# A minibinder against a PadR-family regulator

The target was a transcription regulator from Actinomycetota containing a PadR N-terminal domain.

Target sequence: MASKPLQEPAFLILSALAAGPLHGYGIAKDVEVSSDGRITLRVGTLYGAIDRLAAAGLVEVDHEEVVDSRLRRYYRLTAAGGVRLEAEAHRAEAQARRALERLGARRSPRTAAPSRSTGAAPSGLGTGPVPA

Starting minibinder, 71 residues: SKKFDKAFKKFEKIWEKLKHLSKDAFLSALDDDDFDFAALLAGGDGDDDDLDDDDMQFFADMFMEKWKKLN

A model of the two together, with the target as the first chain:
């Protein structure tokens, strides 16, 4: 019953539109930049995702214009899309925070602070070998 | 303009051959490196039948207009 989590491309598309309307090419560019090149949306995938987001009421056509003799349709985030994006952003933030905490524990084992914690030996140059 | 007329003619030729495909099948074909859109135009036979990335984006916009179910 509850809505399924957004796939990453859908999340990034909504995020791209949060700053204002974009045409398809602009959306794909924003997704590529915001993913540090990890995600390049090909035309079919992009428009399939836009279609599904529009059917879910999360995006809509904003306007059309002619650029270099070609029609371009601009899409925008709906109010419902903004609510959904915010919820998904919070979920993603919590997941990322947890991952970084766990990675931090690997770099800084429980005994990273010298010996105050476990013994009388103070901070001689301790062994600090990294588990891992 | 000449660029628009050429792109529109290419779209019409492709649409006539692919209009019976589902929207999803068409969108998948746009991303299929083995699908040869230029071959669908080859019956016309000419340099004007080449397709570039701008043509493919234009086709996607026009096909979405034809399937007018963006809600």
């Amino acid at each position: 019953m509850a809505s399924k989590p957004l796939q990453e491309p859908a999340f990034l598309i909504l995020s791209a539109l949060a700053a204002g309307p974009l045409h398809g090419y602009g959306i794909a560019k924003d997704v590529e930049v915001s993913s540090d090149g990890r995600i390049t949306l090909r035309v079919g995938t992009l428009y399939g995702a836009i279609d599904r987001l529009a059917a879910a009421g999360l995006v809509e056509v904003d306007h059309e214009e002619v650029v270099d003799s070609r029609l371009r349709r601009y899409y925008r985030l709906t109010a419902a899309g903004g609510v959904r994006l915010e919820a998904e952003a919070h979920r993603a933030e919590a997941q990322a925070r947890r991952a970084l905490e766990r990675l931090g524990a690997r770099r800084s084992p429980r005994t990273a602070a010298p010996s105050r914690s476990t013994g009388a030996a103070p901070s001689g140059l301790g062994t600090g070998p990294v588990p891992a | 303009s000449k660029k628009f007329d050429k792109a529109f003619k290419k779209f019409e030729k492709i649409w006539e051959k692919l209009k019976h495909l589902s929207k999803d099948a068409f969108l998948s074909a746009l991303d299929d490196d083995d699908f040869d859109f230029a071959a669908l135009l080859a019956g016309g036979d000419g340099d004007d039948d080449d397709l570039d990335d701008d043509d493919m984006q234009f086709f996607a916009d026009m096909f979405m207009e034809k399937w007018k179910k963006l809600n």

The site on the target included a helical surface around Tyr25 and Val43 through Asp51, bordered by Arg42 in a loop and a basic strand carrying Arg70, Arg72 and Arg73. The binder met it mainly through helices 2 and 4. All structures and binding effects described here were predicted by computation, not measured in a laboratory. Each mutant was made from the running best and compared with it.

## Binder helix 2 and the outer contacts

Computationally, the binder carrying p.Leu27Ser + p.Asp31Leu bound less favorably than the starting design. Binder Leu27 had rested against target Gly44 and Tyr47, while binder Asp31 had hydrogen-bonded to the backbone of target Val43, Gly44 and Thr45. A carboxylate suits the exposed amides at the start of such a helix, and leucine cannot accept their hydrogen bonds. The mutant could not be placed reliably, however, and either replacement could have been responsible.

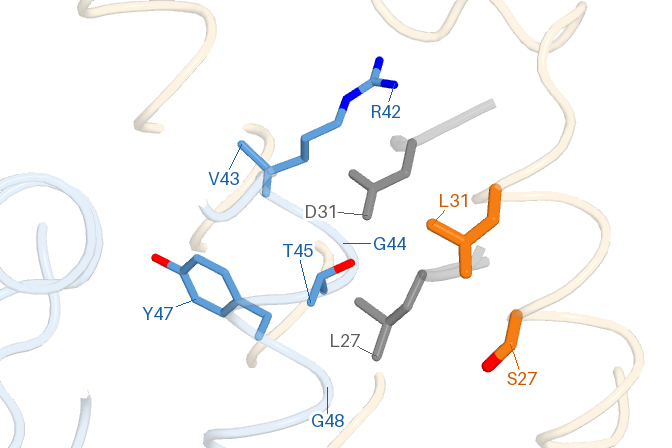
Replacements p.Leu27Ser + p.Asp31Leu are overlaid on the earlier pose near target Arg42, Gly44 and Tyr47, with old side chains gray, new ones orange and target residues blue. Throughout, dashed lines are the polar contacts of just the one model drawn; the text goes by what most predictions agree on, which may be fewer bonds.

The model suggested that p.Leu27Ser + p.Glu65Ser lowered affinity. Binder Glu65 had lain near the like charge of target Glu64, so removing it might have eased repulsion. Any such benefit was perhaps outweighed by losing the nonpolar surface of binder Leu27, though no dependable pose emerged to show this.

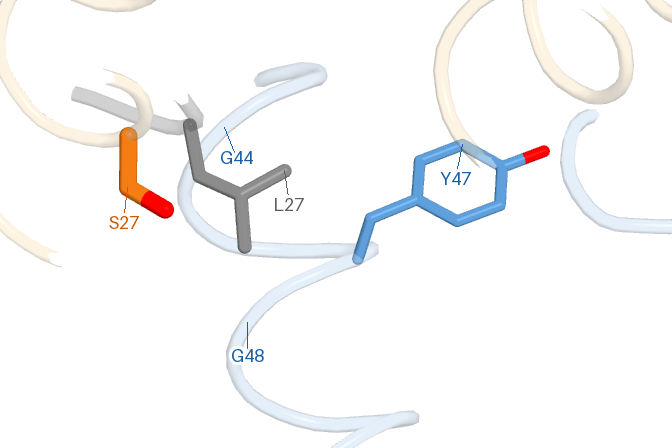
Replacement p.Leu27Ser is shown beside target Gly44, Tyr47 and Gly48.

The pair p.Phe4Leu + p.Leu70Phe probably made little difference to predicted binding. In binder helix 1, Phe4 had leaned on target Ser69, whereas leucine only grazed Ser69 and Arg70. In helix 4, binder Leu70 had brushed target Asp51 and Ala54, and phenylalanine found no lasting contact. Both positions seemed peripheral, and the starting design was retained.

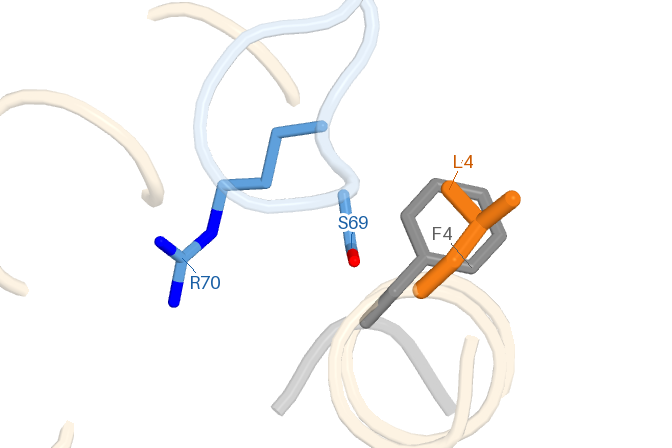
Replacement p.Phe4Leu is shown beside target Ser69 and Arg70.

Edited by p.Leu27Ile, the binder was predicted to bind less strongly. Leucine's fit against target Gly44 and Tyr47 gave way to an uncertain placement. Isoleucine is similarly hydrophobic but branches nearer the backbone, so shape apparently mattered here.

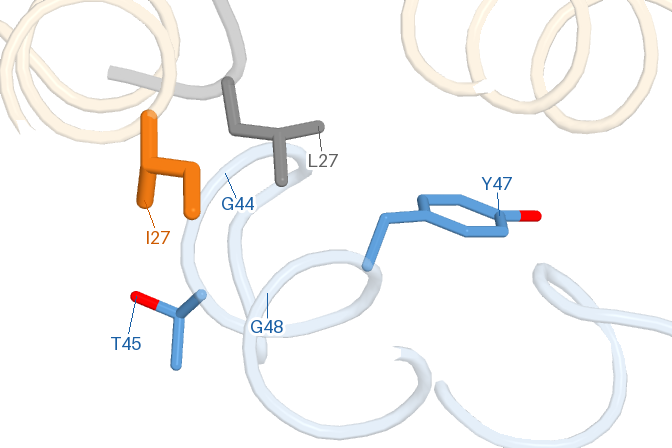
Replacement p.Leu27Ile is shown with target Gly44, Thr45, Tyr47 and Gly48.

## The surface around target Tyr47

For p.Asp31Tyr + p.Asp61Arg, binding was expected to be weaker than the running best's. The mutant, which had no well-defined pose, lacked both the binder's Asp31 carboxylate and the helix 4 aspartate that had hydrogen-bonded to target Tyr47. Arginine also introduced positive charge near a basic strand, but these effects could not be separated.

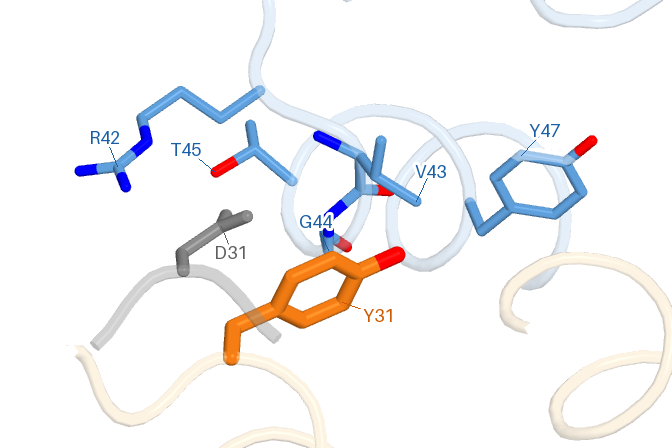
Replacement p.Asp31Tyr is overlaid on the earlier pose near target Arg42 through Thr45 and Tyr47.

Computationally, p.Asp52Asn + p.Ala60Gly compared unfavorably with the running best. Binder Asp52, in a loop, had only skimmed target Arg70, while binder Ala60 had sat against target Tyr47. Glycine removed that methyl group and may have loosened helix 4, although the complex was too uncertain to confirm this.

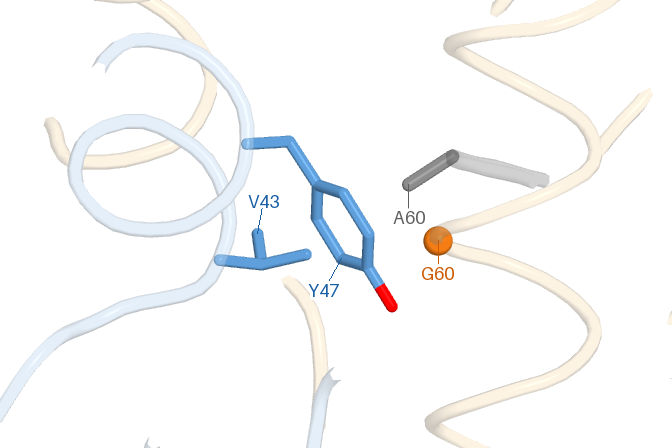
Replacement p.Ala60Gly is shown beside target Val43 and Tyr47.

The model suggested that p.Gln57Phe + p.Asp61Leu left affinity far higher than before, and this mutant became the running best. In binder helix 4, Gln57 had contacted only target Tyr25. Phenylalanine nestled among target Gly24, Tyr25, Ala28, Val43, Leu46 and Tyr47, with a backbone hydrogen bond to Tyr47. Binder Leu61 gave up aspartate's hydrogen bond and lay against target Tyr47 and Arg73.

Burying this largely nonpolar patch plausibly drove the gain, though neither replacement was tested alone. Elsewhere, binder Leu27 shifted from target Tyr47 to Gly48, and binder Asp54 gained a hydrogen bond to target His23.

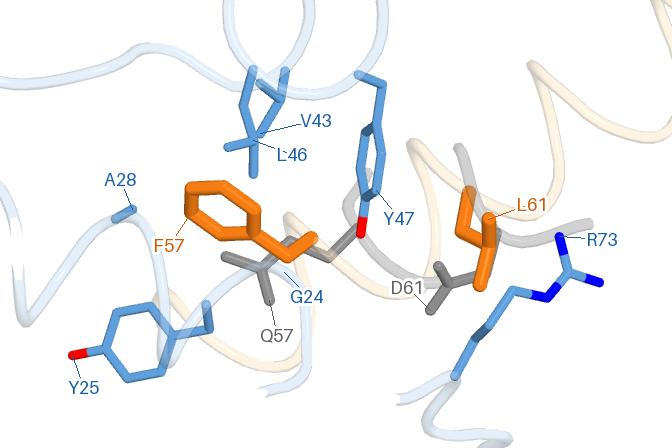
Replacements p.Gln57Phe + p.Asp61Leu are shown among target Tyr25, Val43, Leu46, Tyr47 and Arg73.

## The flanks at target Arg42 and Arg73

On its own, p.Asp31Tyr was predicted to impair binding severely. Binder Asp31 had engaged target Arg42 through Thr45, whereas the tyrosine mutant found no convincing position. A bulky, neutral ring probably could not reproduce aspartate's compact hydrogen-bond network.

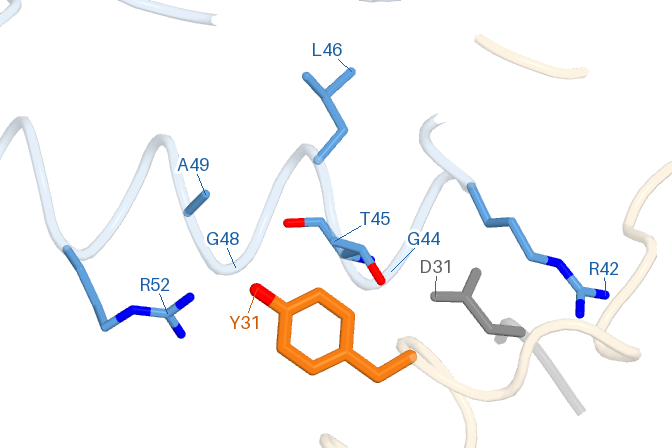
Replacement p.Asp31Tyr is overlaid on the earlier pose near target Arg42, Gly44, Thr45 and Gly48.

With p.Leu61Phe + p.Glu65Leu, the binder was expected to bind much less strongly. Binder Phe61 still contacted target Tyr47 and Arg73 and also reached Leu71. In the running best, however, binder Glu65 formed a salt bridge with target Arg73, which leucine scarcely reached. The hydrogen bond to target His23 also disappeared. The extra nonpolar contact apparently did not repay these polar losses.

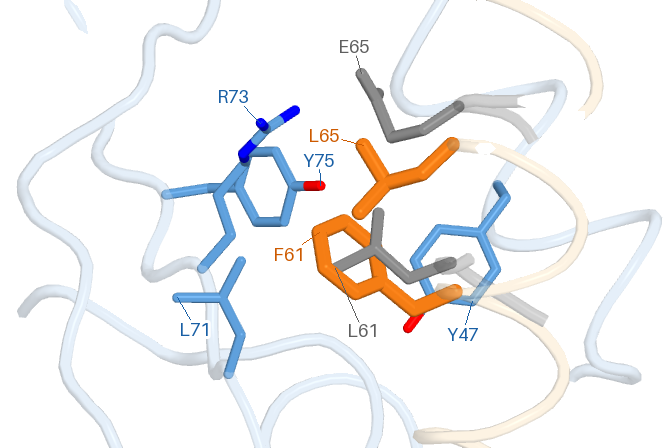
Replacements p.Leu61Phe + p.Glu65Leu are shown with target Tyr47, Leu71, Arg73 and Tyr75.

For p.Lys23Glu + p.Asp31Asn, expected binding was weaker than the running best's. Reversing the charge at binder position 23, in helix 2, removed a salt bridge to target Asp51. Binder Asn31 preserved most of aspartate's contacts but lost the charge and the backbone hydrogen bond to target Arg42. Either change could have contributed.

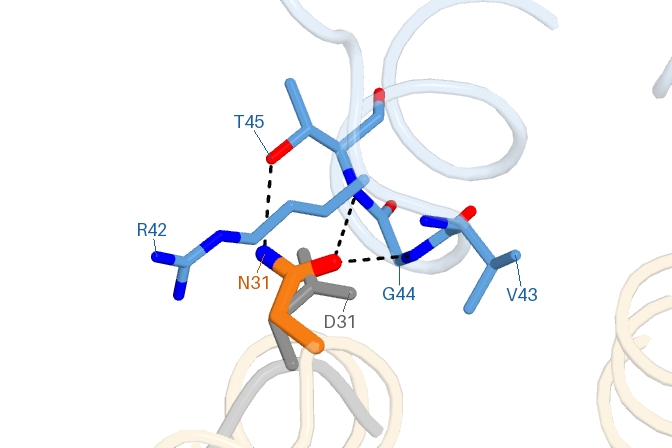
Replacement p.Asp31Asn is shown with target Arg42, Val43, Gly44 and Thr45.

Computationally, the binder carrying p.Glu65Trp bound far less favorably. Tryptophan only grazed target Arg73, where glutamate had both packed and paired its charge. Contacts also shifted elsewhere, including loss of the bond to target His23. This single replacement strengthened the inference that the Arg73 salt bridge mattered.

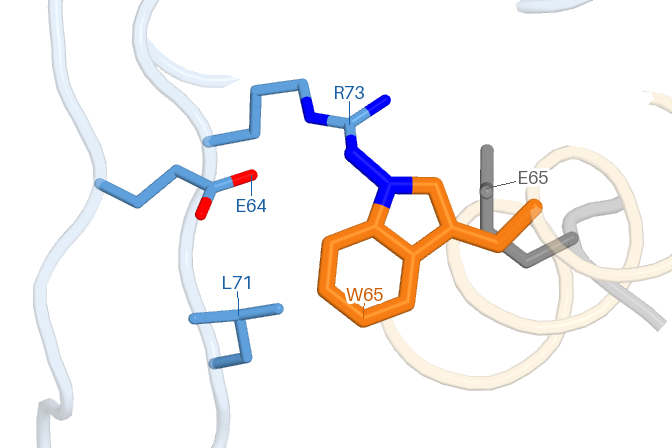
Replacement p.Glu65Trp is shown beside target Glu64, Leu71 and Arg73.

The model suggested that p.Asp31Pro left affinity far lower. No reliable pose remained. Proline offered no side-chain acceptor for the backbone of target Val43 through Thr45, and it may also have distorted the end of binder helix 2.

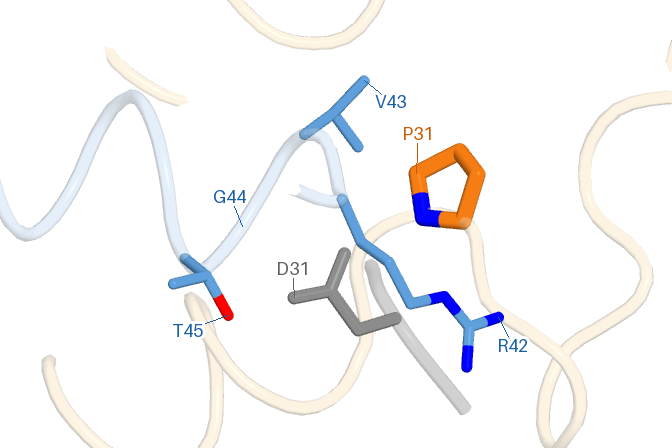
Replacement p.Asp31Pro is overlaid on the earlier pose near target Arg42 through Thr45.

The pair p.Leu30Pro + p.Asp33Leu greatly impaired predicted binding. Binder Leu30 had covered target Gly44, and binder Asp33, in the following loop, had formed a salt bridge with target Arg42. Helix disruption and charge loss were both plausible causes, but the mutant's placement was unresolved.

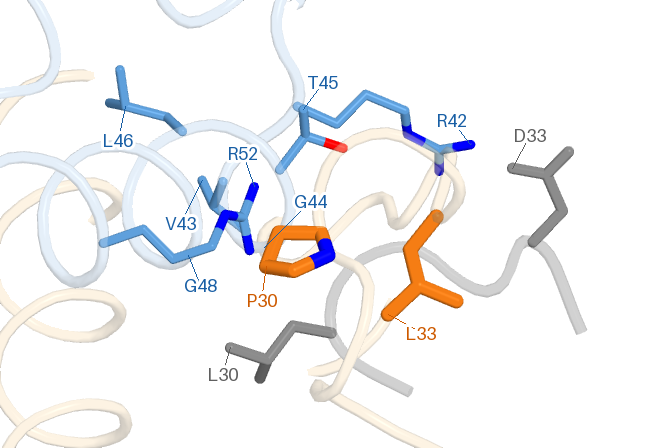
Replacements p.Leu30Pro + p.Asp33Leu are overlaid on the earlier pose near target Arg42, Gly44 and Thr45.

## From the end of binder helix 2 into helix 4

Edited by p.Asp34Asn + p.Asp54Glu, the binder was predicted to bind more strongly, and both replacements were carried forward. Binder loop position 34 had no persistent target contact before or after. In helix 4, Glu54 kept aspartate's contact with target Tyr25 and salt bridge to Arg72, lost the His23 hydrogen bond, and lay against Arg70 instead of pairing with it. Binder Asp52 now bridged to target Arg70. The longer acid may have suited this basic edge, but its contribution was not isolated.

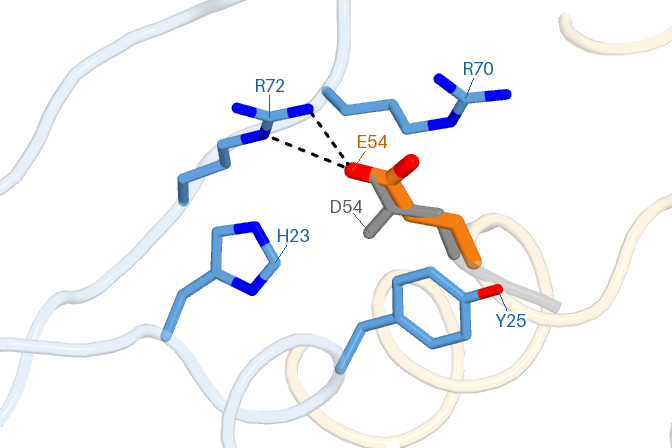
Replacement p.Asp54Glu is shown with target His23, Tyr25, Arg70 and Arg72.

For p.Phe37Leu, binding was expected to be stronger than the running best's, and the replacement was kept. Phe37 in binder helix 3 had touched target Val43, whereas leucine made no stable contact, and the bridge from binder Asp52 to target Arg70 vanished. The contacts did not explain this gain.

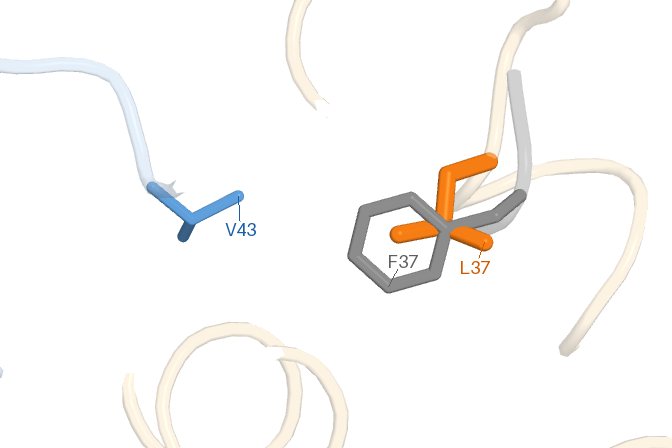
Replacement p.Phe37Leu is shown beside target Val43.

Computationally, the binder carrying p.Asp31Asn + p.Phe58Tyr bound far less favorably than the running best. Binder Asn31 lost the hydrogen bond to the backbone of target Val43, while binder Tyr58 lay against target Arg70 and Leu71 as phenylalanine had. Weaker capping of the target helix was a possible cause, though a cost from the added hydroxyl could not be excluded.

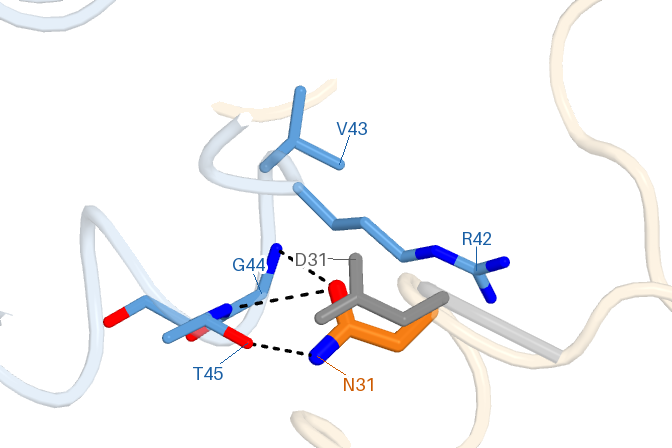
Replacement p.Asp31Asn is shown beside target Arg42 through Thr45.

The model suggested that p.Asp31Ala + p.Glu54Ile left affinity much lower. One binder carboxylate had capped the target helix and the other had paired with target Arg72. Their nonpolar substitutes could do neither, which may explain why no trustworthy pose emerged.

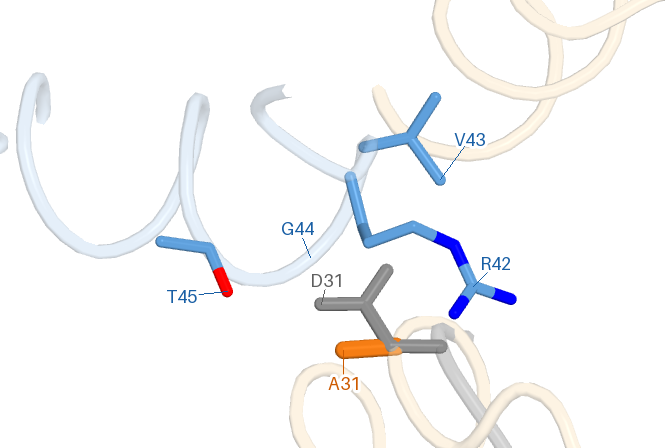
Replacement p.Asp31Ala is overlaid on the earlier pose near target Arg42 through Thr45.

## The whole interface

The overall best design carried p.Asp34Asn + p.Phe37Leu + p.Asp54Glu + p.Gln57Phe + p.Asp61Leu. Its interface was modelled with confidence, and its predicted binding was far better than the starting design's.

Final sequence: SKKFDKAFKKFEKIWEKLKHLSKDAFLSALDDDNFDLAALLAGGDGDDDDLDDEDMFFFALMFMEKWKKLN

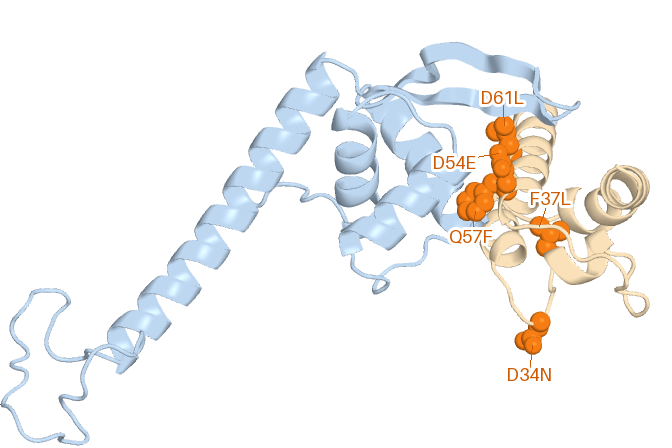
The final complex is shown with the target pale blue, the binder pale orange and side chains that differ from the start as orange spheres.

The predictions favored a hydrophobic center, with binder Phe57 between target Tyr25 and Tyr47 and binder Leu61 alongside. They also favored leucine at binder position 27 and aspartate at 31, where it capped the target helix beginning at Val43. Around this center, the preferred design matched charges: binder Asp33, Glu54 and Glu65 faced target Arg42, Arg72 and Arg73, respectively, and binder Lys23 faced target Asp51. Of these four binder residues, only Glu65 was tested alone.

The predictions argued against replacing binder Asp31, putting isoleucine at position 27, or trading Glu65 for a hydrophobic side chain. With less certainty, because the changes came in pairs, they also discouraged proline at position 30 and glycine at position 60 in the contacting helices.